# A nanobody against a putative quinol monooxygenase from Pedobacter

The binder covered a largely helical surface of this putative Pedobacter quinol monooxygenase, bordered by a strand and mixing nonpolar side chains with charged ones. All structures here were computed, so every effect on binding is a prediction and not a measurement.

Target sequence: MTFVIVGFVNTLTFAQSVQMVRIAKLEIYPEHLAQYKKLLEEEITSSIKKEPGVLTLYAVAEKDRPNFITIFETYLDEQAYQKHLKSPHFIKYKTSTEKMVKNLELIPCLPISLGAKQKH

Starting nanobody (VHH): QVQLQESGGGLVAAGGSLRLSCAASGNIFSIDFFGWYRQAPGKERELVASIWSDGDTYYADSVKGRFTISRDNAKNTVYLAMASLKPEDTAVYYCAAMDLSKLLRRRKKEGNSVYWGQGTQVTVSS

Here is the predicted structure of the unmutated complex.
């Protein structure tokens, strides 16, 4: 049995689609917390609805320090992340909240396992 | 470090036209984004149009086809050409500039990353 390899094309481009994962840790000035959470919820809702490449945006506050917020973020790939950064809803969020954020840390992550159950 | 000066607002009849200008000065080389926002009394400030350093533009649905954003790099000026104006376009219009790299850094907040002009009033009479 002879197998013939016909083509040689684009084998040099290994665009491995690996989900891009980031953690954002924020400290919010307490006097701005309520408005910040409202703006964050609006941004997350818009991003999930409008951007197929924004896969997960889970935002939580620490129970004992509610102005300390962690956002777990996953994107289809780097291109999806770059598109998200230019979106009008993300820009609205960042411009509206810049003075509310005392500290921000953005942590790029390597996924180990990304499990979730569908609720309903 | 970045200063923005708006001009060109005023009173105009419905159906009329205006051109807003935003002159930028200071450390503008790191600016990736210029935007026009507007805020009517009792309403939230909204993004109307924007232009990115790579030439990409955005328009809100309410102004698409009527407004055009452009920039003159020699004058460091961003324009908003507004045509077919409606009473609903009445607002204070603000120019904004943004250094995206400062907004995205994985380190603690550093100085201003968004700069605002003082605003210019646009009033459209019916």
């Amino acid at each position: 049995m002879t197998f013939v390899i016909v083509g040689f094309v684009n084998t040099l481009t290994f665009a491995q689609s690996v989900q891009m994962v980031r953690i954002a840790k924020l400290e919010i000035y307490p006097e701005h917390l309520a408005q910040y959470k409202k703006l964050l919820e609006e941004e997350i809702t818009s991003s999930i609805k409008k951007e197929p490449g924004v896969l997960t945006l889970y935002a939580v506050a620490e129970k004992d320090r509610p102005n300390f917020i962690t956002i777990f973020e996953t994107y289809l790939d780097e291109q999806a992340y770059q598109k998200h950064l230019k979106s009008p809803h993300f820009i609205k969020y960042k411009t509206s909240t810049e003075k509310m954020v005392k500290n921000l840390e953005l942590i790029p992550c390597l996924p180990i396992s990304l499990g979730a159950k569908q609720k309903h | 470090q970045v200063q923005l000066q708006e001009s060109g607002g005023g009173l105009v009849a419905a159906g009329g036209s205006l051109r807003l200008s935003c002159a930028a000065s200071g450390n503008i080389f790191s600016i990736d984004f210029f935007g026009w926002y507007r805020q009517a009394p009792g309403k939230e400030r909204e993004l109307v149009a924007s232009i990115w350093s790579d030439g990409d533009t955005y328009y809100a649905d309410s102004v698409k086809g009527r407004f055009t954003i452009s920039r003159d790099n020699a004058k460091n000026t961003v324009y908003l050409a507004m045509a077919s104006l409606k009473p609903e376009d009445t607002a204070v219009y603000y120019c904004a500039a943004m250094d995206l790299s400062k907004l995205l850094r994985r380190r603690k907040k550093e100085g201003n990353s968004v700069y605002w002009g003082q605003g210019t009033q646009v009033t459209v009479s019916s």

Numbering is sequential along each chain and follows no antibody scheme. In each round, a script made substitutions in the incumbent, the best design up to that point.

## CDR2, CDR3 and the helical face

Round 1 made D56N in CDR2, where Asp56 formed a salt bridge with target Lys86. Computed binding went down. The variant could not be placed reliably on the target. Asparagine keeps the size of aspartate but drops its charge, so the attraction to lysine probably mattered.

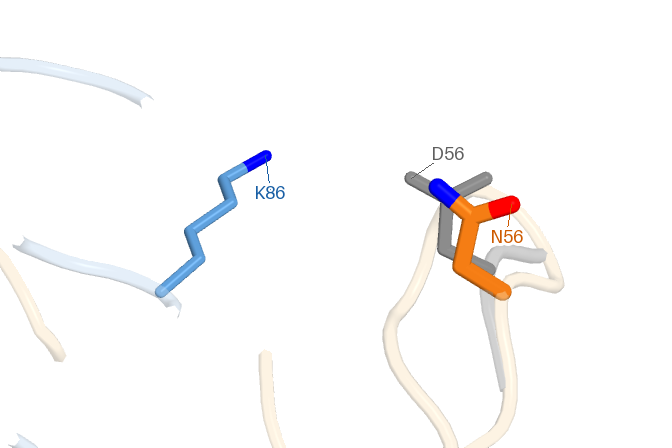
D56N beside target Lys86, with the old side chain in gray, the new one in orange and the target in blue. Dashes in these pictures mark polar contacts in a single prediction; the text goes by what most predictions agree on, which may be fewer bonds.

Round 2 combined W52M, L103Q and R105L. Binder Trp52 lay against target Lys86 and Ile91, binder Leu103 rested on target Lys94, and binder Arg105 grazed target Leu104. The set was predicted to be deleterious, and no dependable complex emerged. Lost aromatic or nonpolar packing is plausible, but the effects could not be separated.

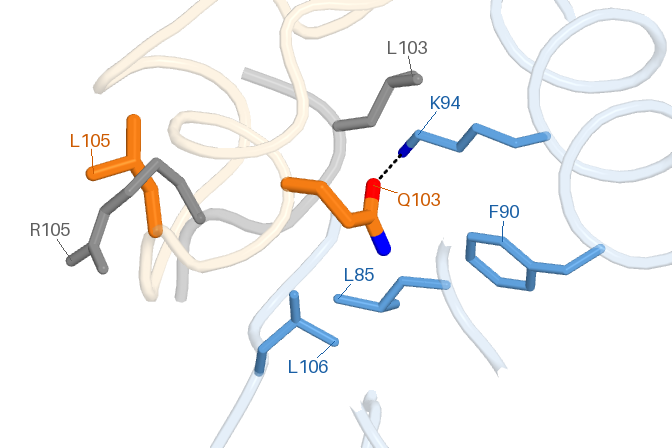
L103Q and R105L with target Leu85, Phe90, Lys94 and Leu106.

Round 3 introduced L104I, R107L and N112V in CDR3. Binder Leu104 sat against target Leu85 and Phe90, while binder Arg107 brushed target Leu104 and binder Asn112 skimmed target Glu98 and Lys99. The variant underperformed in silico, and its placement was uncertain. Isoleucine branches closer to the backbone and may have fitted the nonpolar patch less well.

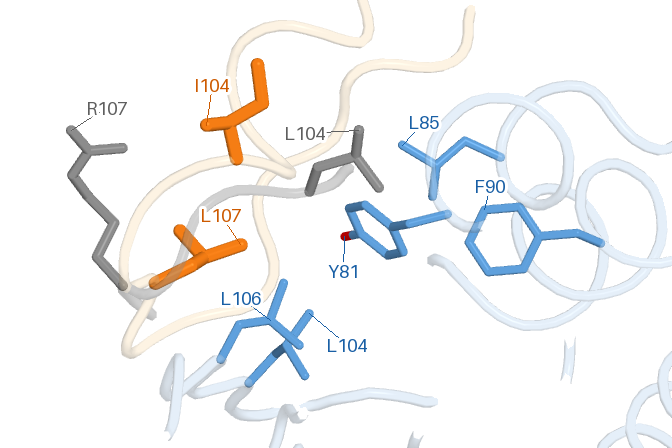
L104I and R107L, overlaid on the earlier pose, near target Leu85, Phe90 and Leu104.

Round 4 tested L103Q, S113Y and V114Y. Binder Leu103 contacted target Lys94, binder Ser113 and Val114 both hydrogen-bonded to target Glu98, and the valine also leaned on target Thr95. Computed binding fell, leaving no convincing arrangement. The tyrosines may have crowded the helix, although the glutamine could also have been responsible.

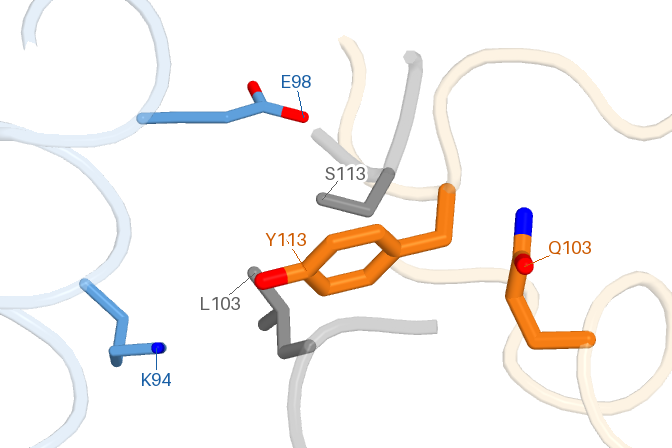
L103Q and S113Y, overlaid on the earlier pose, with target Lys94 and Glu98.

Round 5 made W52Q alone, replacing the ring that covered target Lys86 and Ile91. This was predicted to be deleterious. No reliable contacts could be read, but glutamine, like methionine earlier, lacks the broad flat face that probably suited the nonpolar carbons of those residues.

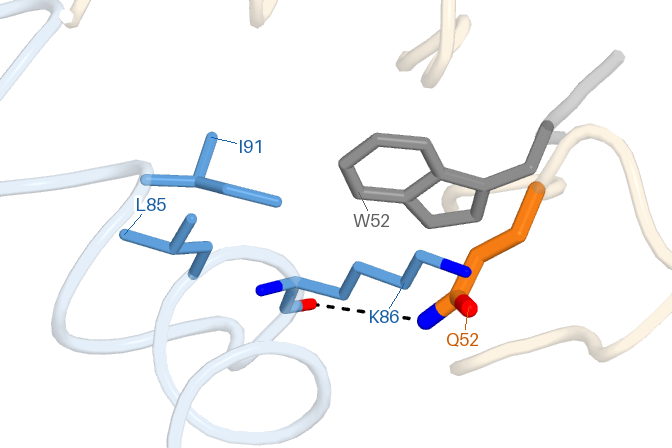
W52Q with target Leu85, Lys86 and Ile91.

## CDR3 between helix and strand

Round 6 paired L103V, at the contact with target Lys94, with N112Q, at the fringe of target Glu98 and Lys99. The pair was predicted to be neutral, so the starting design remained the incumbent. Valine still met the lysine, glutamine grazed target Glu98, and binder framework Tyr37 gained packing and a hydrogen bond with target Thr95. A smaller nonpolar residue seemed tolerable at binder position 103.

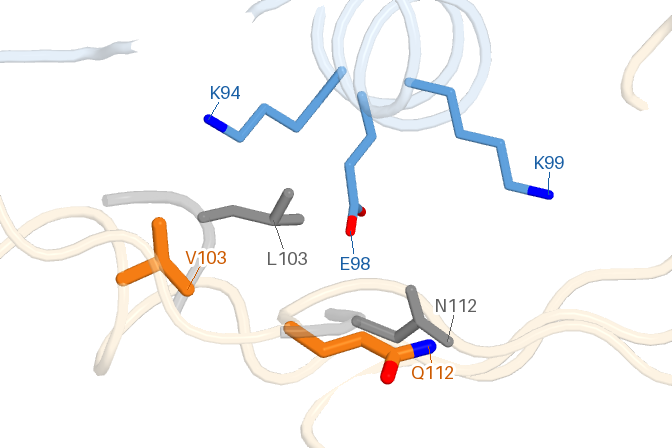
L103V and N112Q with target Lys94, Glu98 and Lys99.

Round 7 brought M98I, R107K and K108G. Binder Met98 lay on target Ile91 and Thr95, binder Arg107 brushed target Leu104, and binder Lys108 had no lasting partner. The variant outperformed the start in silico and became the incumbent. Isoleucine only skimmed the methionine's former partners, and neither of the other new residues held a contact, so the contacts did not explain the gain.

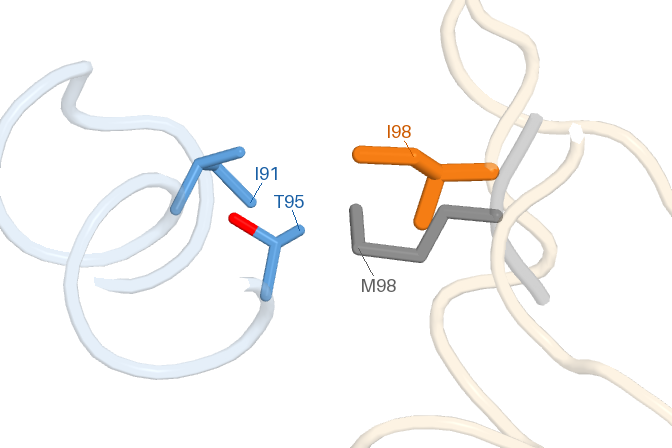
M98I with target Ile91 and Thr95.

Round 8 made L103H, where the incumbent's leucine rested on target Lys94 and Glu98. Computed binding dropped. The nanobody shifted, with histidine settling against target Phe90 and Leu106 while binder Leu104 lost its hold on that phenylalanine. The more polar ring may have displaced its neighbor from a favorable site.

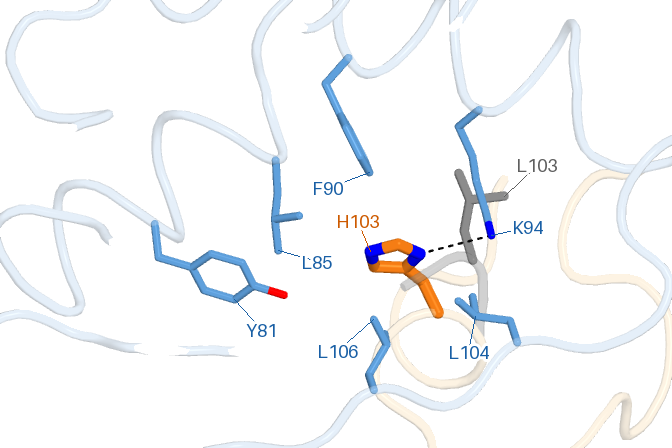
L103H, with the old binder overlaid on the new pose, near target Phe90, Lys94 and Leu106.

Round 9 joined L104I to R106Q. Binder Leu104 covered target Leu85 and Phe90, and binder Arg106 lightly touched target Asn103 and Leu104. The pair underperformed in silico. In an altered pose, isoleucine only grazed target Tyr81, Leu85 and Leu106, and glutamine brushed target Leu104. Looser nonpolar packing may have outweighed a new backbone hydrogen bond from binder Gly108 to the target strand.

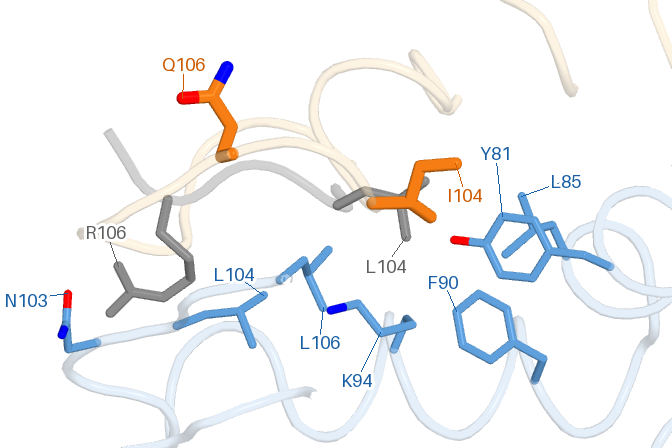
L104I and R106Q with target Tyr81, Leu85, Phe90, Asn103 and Leu104.

Round 10 tried R106Q alone, replacing the same arginine at the edge of the target strand. Computed binding went up, and the substitution was kept. Glutamine now lay against target Glu98, and shedding a positive charge may have suited this lysine-rich surface. The result also pointed to L104I as the liability in round 9.

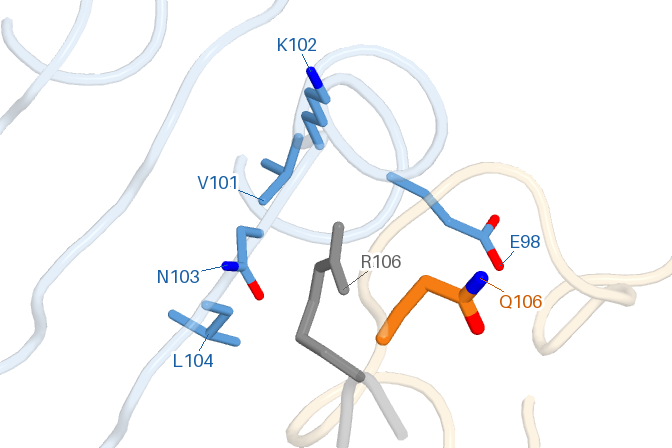
R106Q with target Glu98, Val101, Lys102, Asn103 and Leu104.

## The aromatic contacts and the surroundings of target Glu98

Round 11 combined W52F and Q106S. The tryptophan had covered target Lys86 and Ile91, and the glutamine had rested on target Glu98. The pair was predicted to be beneficial and was carried forward. Phenylalanine kept the ring's partners, serine added a hydrogen bond to the glutamate, and the backbone of binder Leu104 gained one to target Lys94. A short hydroxyl side chain may have seated the loop better, though neither substitution was tested alone.

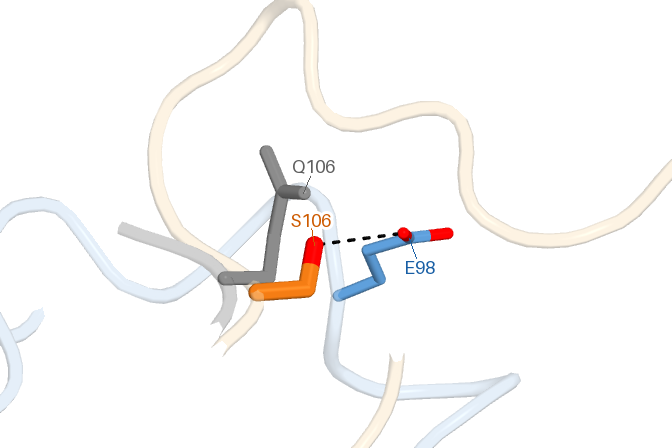
Q106S with target Glu98.

Round 12 made F33T, S106K and G111L. In CDR1, Phe33 touched target Ile91; in CDR3, Ser106 hydrogen-bonded to target Glu98 and Gly111 skimmed target Glu98 and Lys99. Computed binding went down sharply. Threonine made no stable contact, lysine merely brushed target Leu104, and leucine grazed target Glu98. The hydrogen bonds gained in round 11 disappeared, which probably contributed.

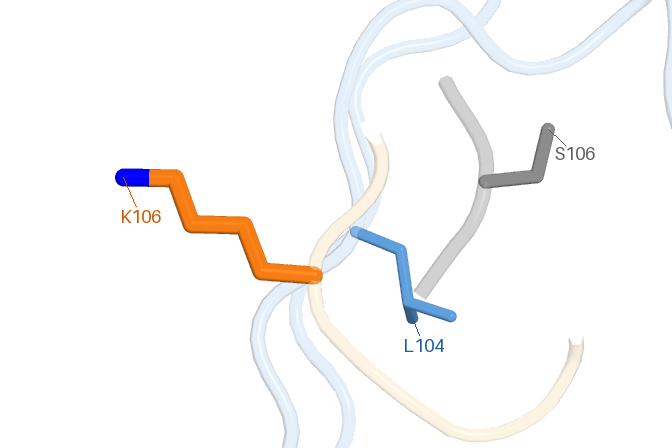
S106K, with the old binder overlaid on the new pose, beside target Leu104.

Round 13 tested L103S and V114G. Both original side chains lay on target Thr95, and the leucine also met target Lys94. The variant underperformed badly in silico, with no trustworthy placement. Trimming both probably removed too much nonpolar surface from the contact with the helix.

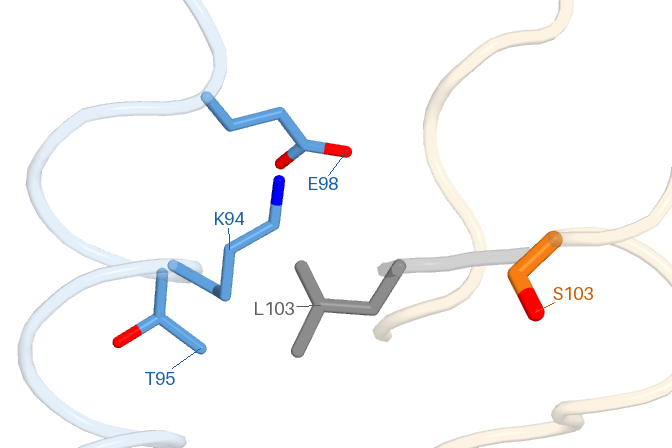
L103S, overlaid on the earlier pose, with target Lys94, Thr95 and Glu98.

Round 14 paired Y58S with L103D. Binder Tyr58 sat on target Pro88, and binder Leu103 on target Lys94 and Thr95. This was predicted to be strongly deleterious. Neither new residue kept a contact, and as the nanobody moved, its Phe52 left target Ile91 and its Leu104 left target Leu85. Small polar groups were apparently poor replacements for the lost packing, but their shares of the loss were unknown.

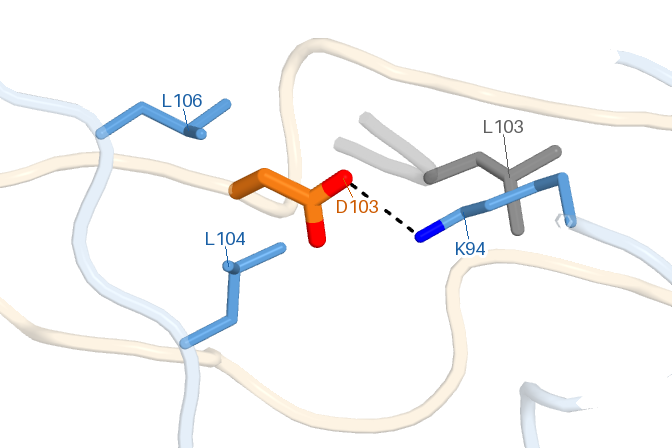
L103D, with the old binder overlaid on the new pose, near target Lys94, Leu104 and Leu106.

Round 15 introduced F52W and S101A. Binder Phe52 contacted target Lys86 and Ile91, whereas binder Ser101 had no regular partner. The variant outperformed the incumbent in silico and replaced it. Tryptophan held the same partners, alanine stayed out of steady contact, and binder Asp56 regained packing against target Lys86. Other packing was lost, including that of binder Phe33 and Leu100 on target Ile91, so the source of the gain was unclear.

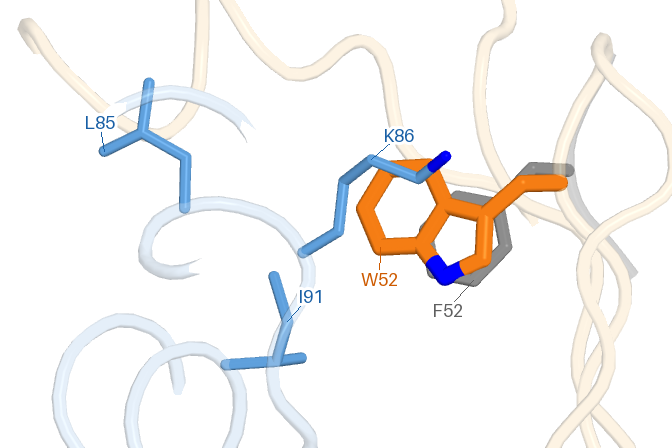
F52W with target Leu85, Lys86 and Ile91.

Round 16 made Y58D and S106N, replacing the tyrosine on target Pro88 and the serine bonded to target Glu98. Computed binding fell steeply. Aspartate still touched the proline, but asparagine only skimmed the glutamate and nearby residues. Binder Leu104 lost its backbone bond to target Lys94, and binder Lys107 came away from target Val101. The missing hydrogen bonds, the missing ring or both could have been responsible.

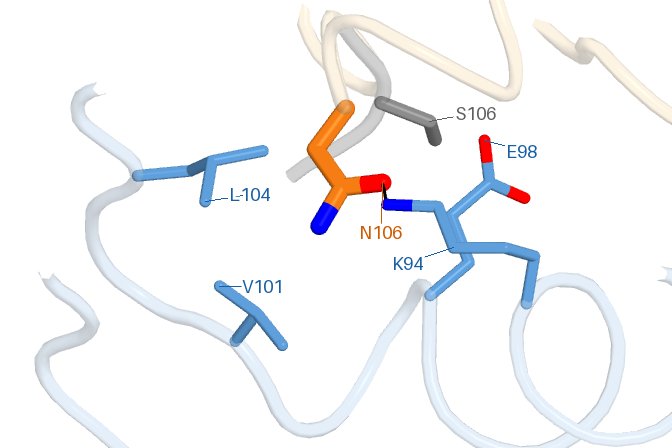
S106N with target Lys94, Glu98, Val101 and Leu104.

## The whole interface

The best design came from round 15 and far outperformed the start in silico, with a confidently modeled interface. It carried M98I, S101A, R106S, R107K and K108G, and binder position 52 had returned to tryptophan.

Final nanobody: QVQLQESGGGLVAAGGSLRLSCAASGNIFSIDFFGWYRQAPGKERELVASIWSDGDTYYADSVKGRFTISRDNAKNTVYLAMASLKPEDTAVYYCAAIDLAKLLRSKGKEGNSVYWGQGTQVTVSS

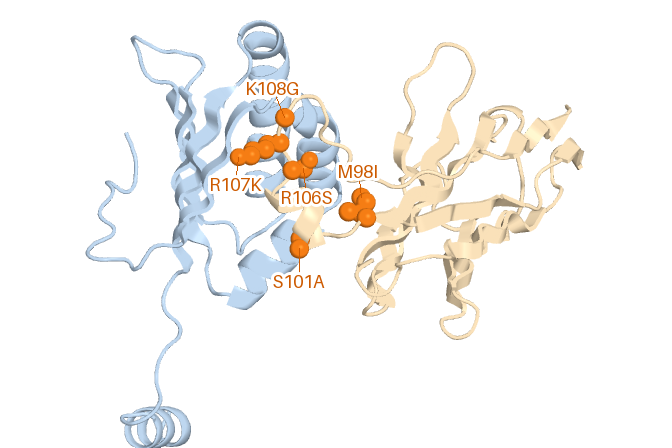
The final complex, with the target in pale blue, the binder in pale orange and side chains that differ from the start as orange spheres.

In CDR2, the predictions favored an aromatic residue at position 52 over target Lys86 and Ile91, with Asp54 and Asp56 pairing with that lysine and Tyr58 resting on target Pro88.

In CDR3, they favored nonpolar residues at 103 and 114 along target Lys94 and Thr95, leucine at 104 against target Leu85 and Phe90, and small hydrogen-bonding serines at 106 and 113 for target Glu98. The final model also showed binder Lys107 and the Gly108 backbone engaging target Val101, and binder Lys109 meeting target Tyr29 and Glu31, although these were never tested individually.

The clearest things to avoid in the binder were neutralizing Asp56 and placing glutamine at 52, histidine at 103 or isoleucine at 104. Other polar residues at 103, small polar residues at 58, and lysine or asparagine at 106 were also disfavored, but only in combination with other substitutions.